# Designing a nanobody against a DUF3037 domain-containing protein

Our target was a DUF3037 domain-containing protein from Eubacteriales, possibly a single domain of it. The site in question lay along a largely helical surface, bordered by loops and a piece of strand.

The target sequence: MYHIEYAALNYYHSPISDECLCIGVLFHNVTTGQRDFKYISNFQRFQAFDDEADVDFVKLYLRGIKEEIENSAFDKEFDLASYIRVYANEFRFSSVRTLSVNETENYVEDLSKIYLKYDLADYSGAI

The starting nanobody: QVQLVESGGGLVQAGGSLRLSCAASGLNFSVRIWGWFRQAPGKEREFVAAIFTDSNTRYADSVKGRFTISRDNSKNTQYLQMNSLKPEDTAVYYCAAISVLYYRDLSRATYWGQGTQVTVSS

Backbone model:
């Protein structure tokens, strides 16, 4: 059994709005130490959600998280809750959530299709 | 083991130039925001410059147009070119490695160098 921690990354167009768009999911397999970050690849909904956003900056931000999480020397003592504790108006992580899965399950793909469904490159409903 | 080592500080006359270097080891250089901060005696540490993973840059207003941050990923080294130096630029300069999550508060650097002294005489 793998013990998975994960958190959704949500974008808010206003500091006091409840309205947000999920743009990424951060994963930590506590059993193996594997870390993954999956994020949107189609920005059409994002641009419609906030037409004043600096999309190039958002792409940089998302790419930076992925590179850091998957390629860094965090191997010892990585703690997802501590890592995502940030002060940001437009970028906010959910609380850490947990899941136990069989070692044959692709939890990154499965959860990413739930959280990011319409904004992944392989979404078949896109025209 | 992460180490950040600054070099290139020293004494220079006003109007002169210096180039600071920061060599990094023990971490993936290309995936972090790299920055420079400075602290003058009796003052709080202040932001000077940062370079992001895509090579976009930010500068404090007090150094814009005079200082240039750059990096060489093949050498795991970042640089701060300081031109038109003023006595007000006198400080200990620190390089820093910063998580992209902290782009709105670059002072939350994960790793700091030991600092290099820059002194600008009038």
């Amino acid at each position: 059994m793998y013990h998975i921690e994960y958190a959704a990354l949500n974008y808010y167009h206003s500091p006091i709005s409840d309205e947000c768009l999920c743009i990424g999911v951060l994963f930590h397999n506590v059993t193996t130490g594997q870390r993954d970050f999956k994020y949107i690849s189609n920005f059409q909904r994002f641009q419609a959600f906030d037409d004043e956003a600096d999309v190039d900056f958002v792409k940089l931000y998302l790419r930076g998280i992925k590179e850091e999480i998957e390629n860094s020397a965090f191997d010892k003592e990585f703690d997802l809750a501590s890592y995502i504790r940030v002060y940001a108006n437009e970028f906010r992580f959910s609380s850490v959530r947990t899941l136990s899965v069989n070692e044959t399950e692709n939890y990154v793909e499965d959860l990413s299709k739930i959280y990011l469904k319409y904004d992944l490159a392989d979404y078949s409903g896109a025209i | 083991q992460v180490q950040l080592v600054e070099s290139g500080g020293g004494l220079v006359q006003a109007g002169g130039s210096l180039r600071l270097s920061c060599a990094a080891s023990g971490l993936n250089f290309s995936v972090r925001i790299w920055g420079w901060f400075r602290q003058a005696p009796g003052k709080e540490r202040e932001f000077v410059a940062a370079i992001f993973t895509d090579s976009n840059t930010r500068y404090a207003d007090s150094v814009k147009g005079r200082f240039t941050i750059s990096r060489d990923n093949s050498k795991n080294t970042q640089y701060l070119q300081m031109n038109s130096l003023k006595p007000e630029d006198t400080a200990v300069y620190y390089c820093a490695a910063i998580s992209v999550l902290y782009y709105r508060d670059l002072s939350r650097a994960t790793y700091w160098g030991q600092g290099t002294q820059v002194t600008v005489s009038s």

Residues were numbered sequentially along each chain, without an antibody numbering scheme. All structures and effects on binding were computed with a model, and none was measured. At each step, a script mutated the best design so far, which I'll call the baseline. At the outset, the model could not place the nanobody on the target with confidence.

1. We began with p.Arg32Tyr in CDR1, which gave a predicted loss in affinity. A positive charge made way for an aromatic ring, but neither design had a reliable placement, so no contacts explained the loss.

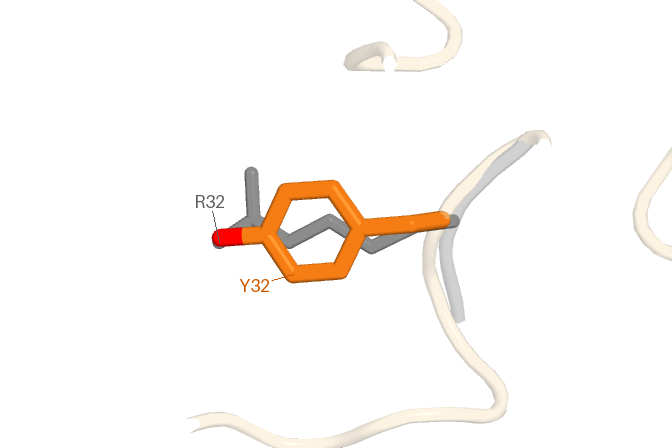
The p.Arg32Tyr mutation, with the old binder laid onto the new pose, the old side chain gray and the new one orange; target residues, blue elsewhere, were too distant to draw. In every panel, a dashed line is a polar contact in that particular model; the text goes by what most predictions agree on, which may be fewer bonds.

2. Swapped into the baseline, p.Arg104Tyr in CDR3 left predicted binding about the same. The complex stayed uncertain with either side chain, and we kept the starting design.

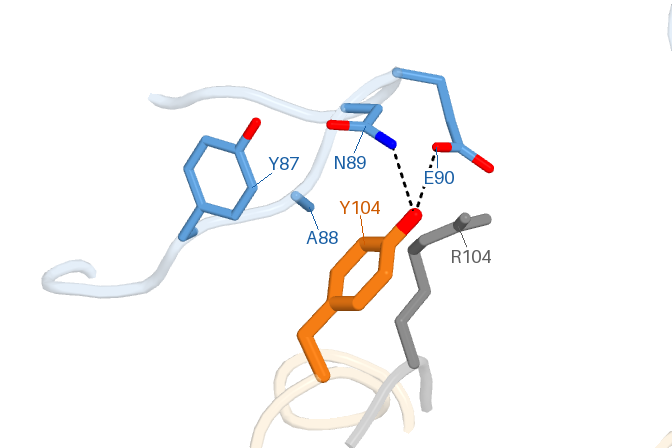
The p.Arg104Tyr mutation beside target Tyr87, Ala88, Asn89 and Glu90.

3. For the variant combining p.Arg32Ser, p.Tyr102Asn and p.Tyr103Ile, the computed strength of binding shrank. It gave up a charge in CDR1 and two rings in CDR3, but without a trustworthy pose, the cause remained open.

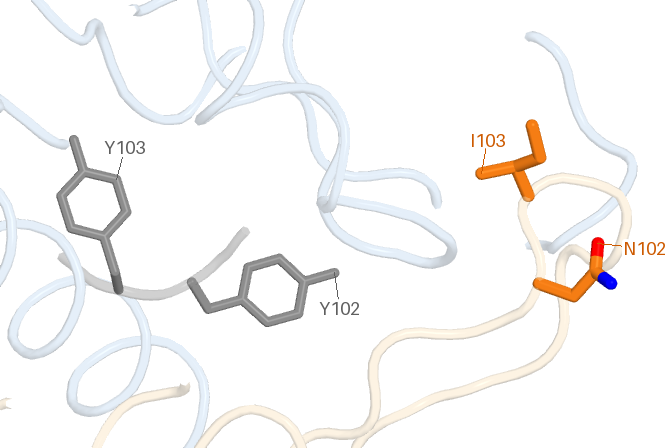
The p.Tyr103Ile and p.Tyr102Asn mutations, with the old binder laid onto the new pose and no target residue in range.

4. Next came p.Tyr103Asp, and the nanobody's modelled hold was looser. A large ring in CDR3 became a short acid, again with no dependable contacts to interpret.

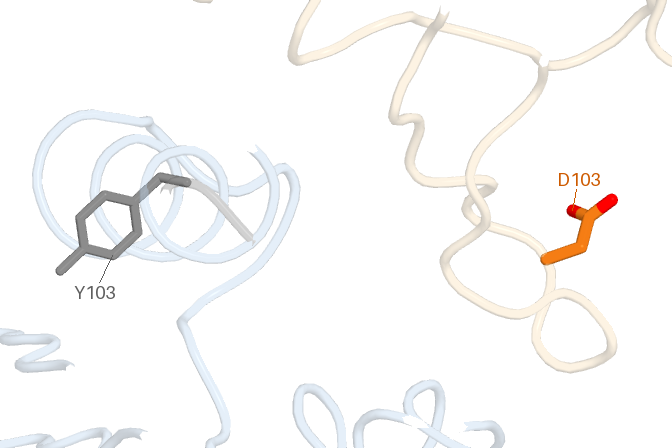
The p.Tyr103Asp mutation, with the old binder superposed on the new pose and no target residue nearby.

5. The variant carrying p.Leu101His, p.Tyr102Leu and p.Tyr103Phe was predicted to bind worse. These CDR3 neighbors changed together and the placement remained unresolved, so none could be singled out.

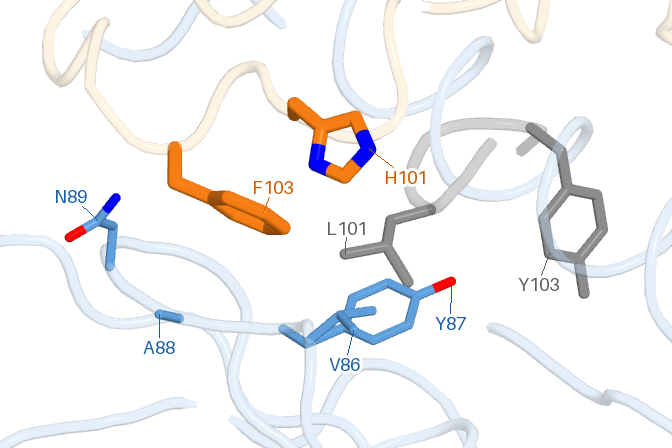
The p.Tyr103Phe and p.Leu101His mutations near target Val86, Tyr87, Ala88 and Asn89, with the old binder laid onto the new pose.

6. In simulations of the complex, the p.Thr53Arg variant was predicted to bind less favorably than the baseline. This long, positive side chain in CDR2 yielded no convincing interface to explain the result, and the starting design stayed.

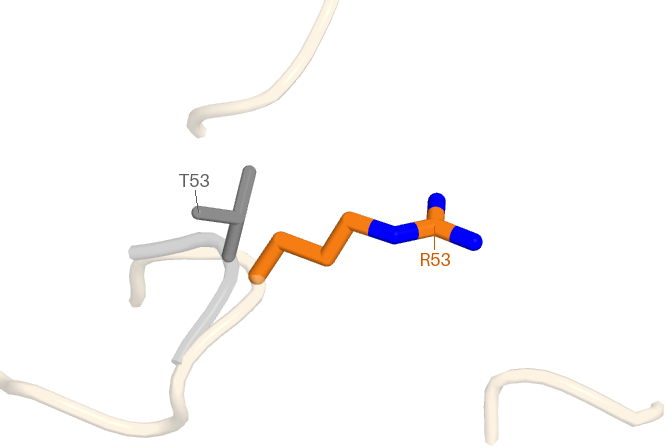
The p.Thr53Arg mutation, with the old binder superposed on the new pose and no target residue close enough to draw.

7. The p.Asn56Arg mutation, also in CDR2, gave a predicted gain in affinity. Where there had been no settled pose, binder Arg56 now formed a salt bridge with target Asp54 and lay against target Phe57. Arginine's reach and flat, charged tip probably suited an acid next to an aromatic ring. This became the baseline.

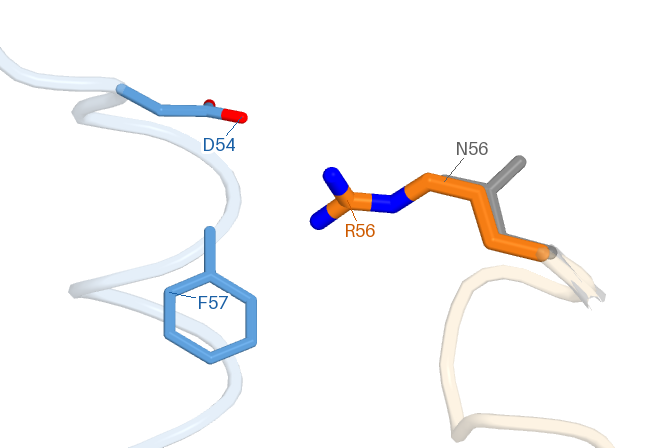
The p.Asn56Arg mutation beside target Asp54 and Phe57, with the old binder laid onto the new pose.

8. Swapped in together, p.Asp54Phe, p.Arg56Ser and p.Tyr103Trp severely impaired predicted binding. In the baseline, the binder's own Asp54 had touched target Leu60, and its Arg56 had made the salt bridge. Binder Tyr103 had nestled among target Phe57, Tyr61 and Phe91 while hydrogen bonding to target Glu90. With all three replaced, the model could no longer place the nanobody reliably, though this step could not apportion the blame.

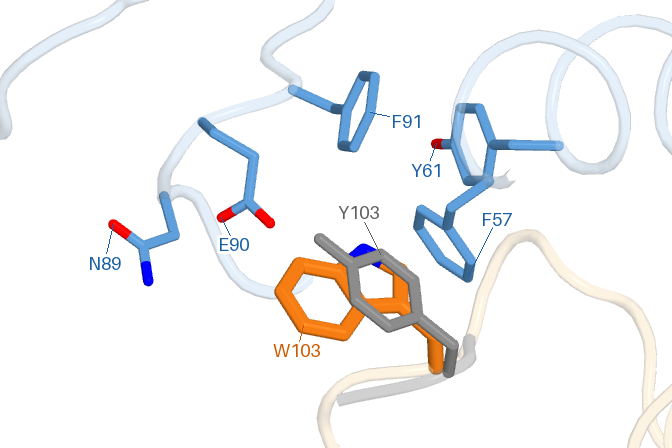
The p.Tyr103Trp mutation laid onto the earlier pose, among target Phe57, Tyr61, Asn89, Glu90 and Phe91.

9. For p.Arg56Gln alone, the computed strength of binding shrank sharply. Arginine had engaged target Asp54 and Phe57, whereas glutamine left the whole pose uncertain. Glutamine is fairly long and polar but neutral, which suggested that the positive charge mattered here.

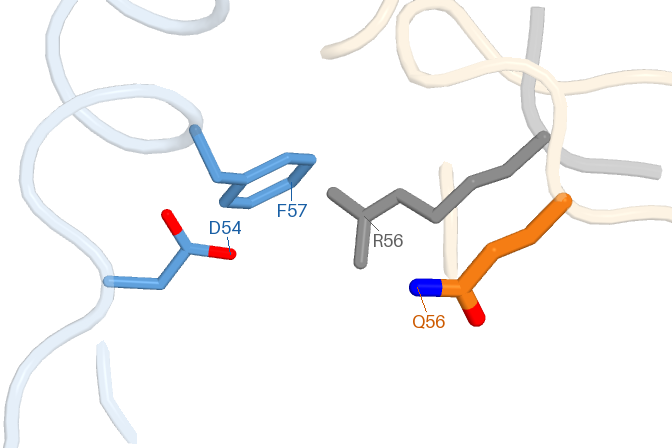
The p.Arg56Gln mutation beside target Asp54 and Phe57.

10. With p.Tyr103Phe, the modelled hold was neither appreciably tighter nor looser. The ring still met target Phe57, Tyr61 and Phe91 and added target Ala88, while the hydrogen bond to target Glu90 disappeared. Elsewhere, binder Asp54 left target Leu60 and approached the like-charged target Asp54. The hydroxyl therefore seemed dispensable, although the baseline kept its tyrosine.

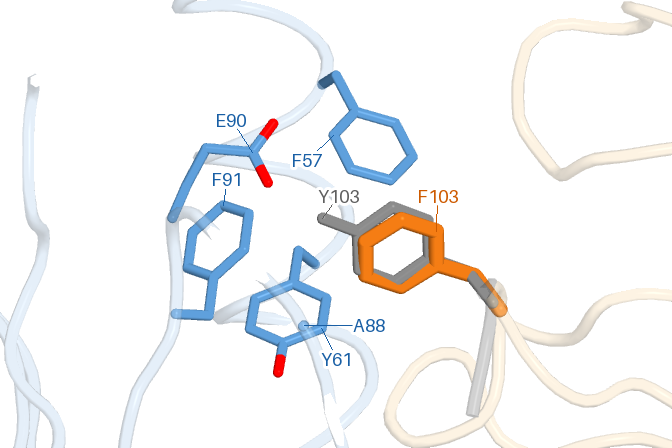
The p.Tyr103Phe mutation among target Phe57, Tyr61, Ala88, Glu90 and Phe91.

11. The p.Leu101Glu variant was predicted to bind far worse. This CDR3 leucine had rested against target Ile65, Tyr83, Val86 and Phe93, and with glutamate no reliable pose remained. Such a hydrophobic patch would probably offer a charged group little in return for shedding its water.

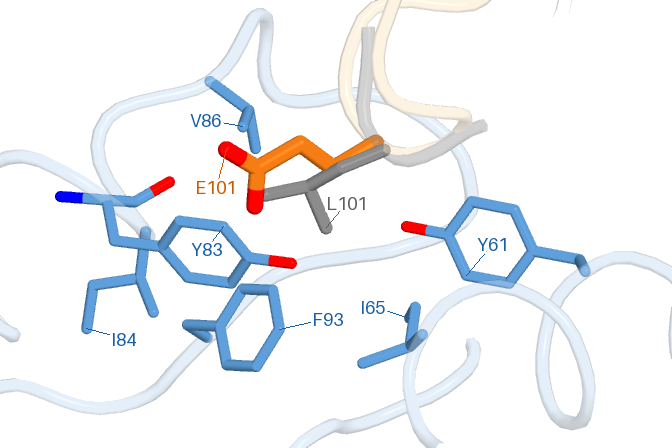
The p.Leu101Glu mutation laid onto the earlier pose, near target Tyr61, Ile65, Tyr83, Ile84, Val86 and Phe93.

12. In simulations, the p.Arg104His variant was predicted to bind less favorably than the baseline. Arginine had leaned on target Asn89 and formed a salt bridge with target Glu90. Histidine instead touched target Ala88 and hydrogen bonded to the same glutamate. A shorter, mostly neutral side chain was apparently a poorer partner for that acid. Tyrosine had made little difference here in step 2, but that was before the nanobody had a defined pose.

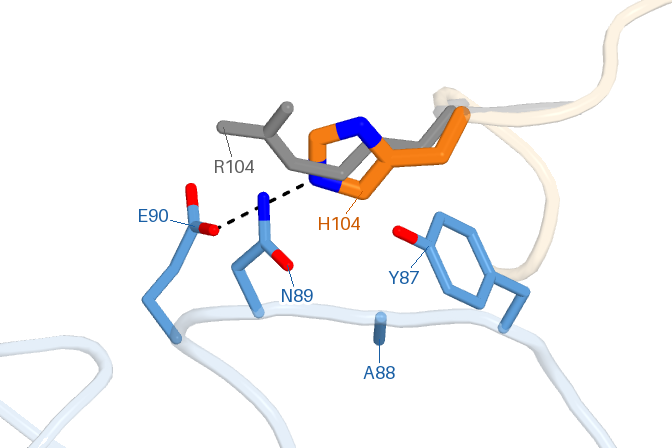
The p.Arg104His mutation beside target Tyr87, Ala88, Asn89 and Glu90.

13. The p.Arg56Lys mutation gave a predicted loss in affinity. Lysine preserved the salt bridge to target Asp54 but gave up the packing against target Phe57. Meanwhile, binder Thr110 gained a hydrogen bond to target Glu68, and binder Asp54 lost touch with target Leu60. The setback was milder than with glutamine, suggesting that charge did much of the work and arginine's shape added to it.

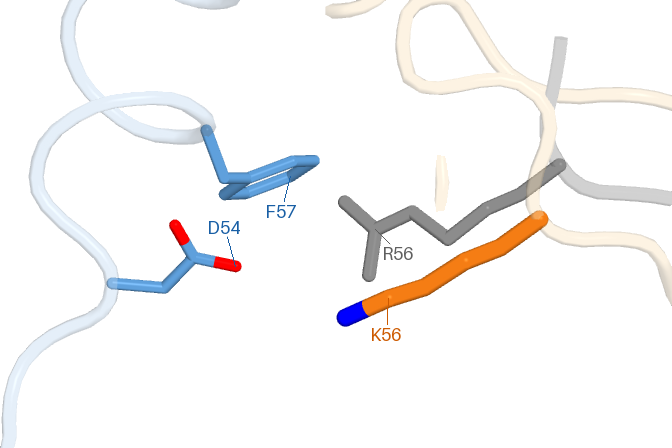
The p.Arg56Lys mutation beside target Asp54 and Phe57.

14. Swapped into the baseline, p.Tyr103Ser greatly impaired predicted binding. Tyrosine had contacted target Phe57, Tyr61, Glu90 and Phe91, whereas serine left no dependable interface. Recall that phenylalanine, with a ring but no hydroxyl, had been tolerated. Serine offered the reverse, which pointed to the ring as the important part.

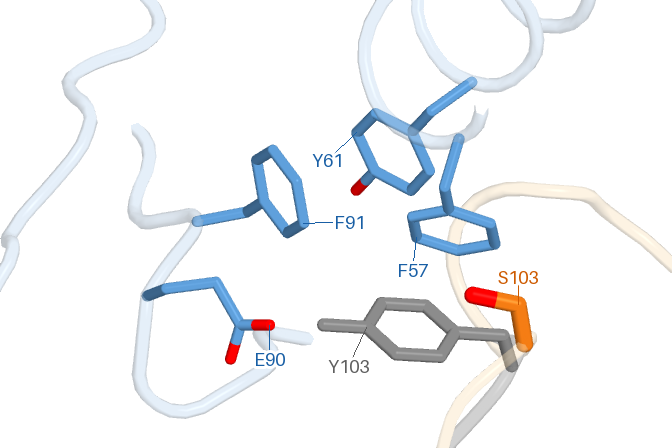
The p.Tyr103Ser mutation among target Phe57, Tyr61, Glu90 and Phe91.

15. For the variant combining p.Phe52Ile, p.Ser55Thr and p.Thr110Asp, the computed strength of binding grew. In CDR2, Ile52 met target Phe57 where phenylalanine had made no lasting contact, while position 55 had no steady partner before or after. In CDR3, Thr110 had only grazed target Glu68, and Asp110 now put a like charge beside it, which would ordinarily be unfavorable. Elsewhere, binder Val31 gained packing against target Arg63 and Gly64, as did binder Thr53 against target Phe57. Binder Asp54 left target Leu60, and binder Tyr102 and Arg108 lost hydrogen bonds to the backbone of target Tyr83 and Arg85, respectively. The new packing may have outweighed those costs, but no mutation could be credited alone. All three entered the baseline.

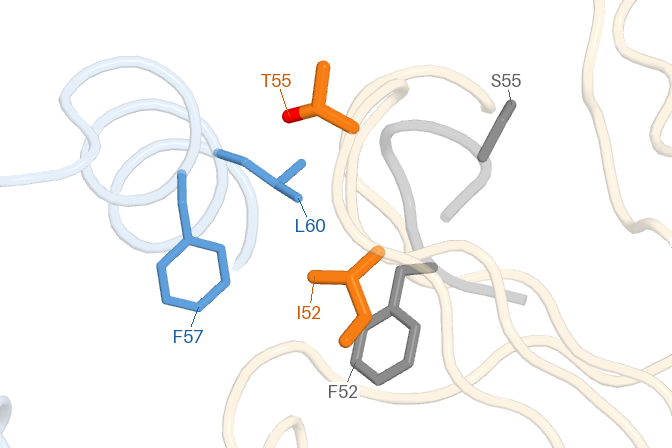
The p.Phe52Ile and p.Ser55Thr mutations near target Phe57 and Leu60.

16. With p.Ser30Asn in CDR1, the modelled hold was tighter. Serine had just brushed target Leu60, whereas Asn30 made a backbone hydrogen bond with target Arg63. Binder Arg32 gained a salt bridge to target Glu67, and binder Thr53 and Val100 settled against target Asp56 and Leu60, respectively. In exchange, binder Asn28, Val31 and Arg56 lost their respective packing against target Glu67, Gly64 and Phe57. The benefit may thus have come from a resettling of the loops more than from the new side chain directly. We carried this mutation forward.

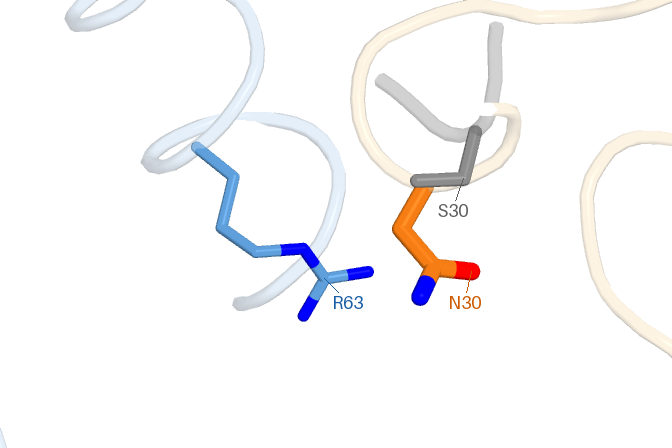
The p.Ser30Asn mutation beside target Arg63.

17. The p.Leu101Gly variant was predicted to bind far worse. In this baseline the leucine lay against target Tyr87, and with glycine the placement became uncertain. Glycine removed the side chain and may also have loosened the loop. Together with the glutamate result, this suggested a need for hydrophobic bulk.

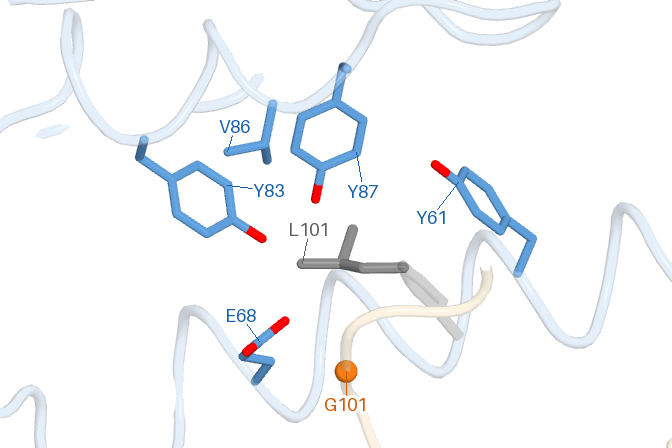
The p.Leu101Gly mutation laid onto the earlier pose, near target Tyr61, Glu68, Tyr83, Val86 and Tyr87.

The best design overall was the one from step 16, carrying p.Ser30Asn, p.Phe52Ile, p.Ser55Thr, p.Asn56Arg and p.Thr110Asp. It was predicted to bind far better than the start, through a confidently modelled interface.

Its sequence: QVQLVESGGGLVQAGGSLRLSCAASGLNFNVRIWGWFRQAPGKEREFVAAIITDTRTRYADSVKGRFTISRDNSKNTQYLQMNSLKPEDTAVYYCAAISVLYYRDLSRADYWGQGTQVTVSS

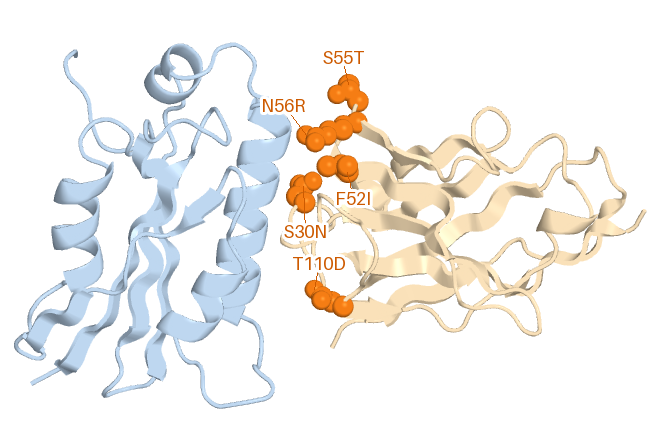
The whole final complex, with the target pale blue, the binder pale orange and the side chains that differed from the start as orange spheres.

So what did this target want from a binder? The predictions favored hydrophobic packing flanked by positive charges. On the binder, that meant an aromatic ring at 103, either tyrosine or phenylalanine, against target Phe57, Tyr61 and Phe91, and a hydrophobic side chain such as leucine at 101. It also meant arginines at 56 and 104, paired with target Asp54 and Glu90, respectively.

The supporting contacts were less directly tested. In the favored design, binder Asn30, Val31 and Arg32 covered target Arg63 and Glu67, binder Ile52 and Thr53 met target Phe57, and binder Val100 lay along target Leu60, Tyr61 and Gly64. Binder Asp110 was never tried alone, so its closeness to another acid was no example to follow.

The predictions argued most strongly against an acid or glycine at binder position 101, losing the ring at 103, and neutralizing 56. Even lysine at 56 and histidine at 104 fell short of arginine in the model.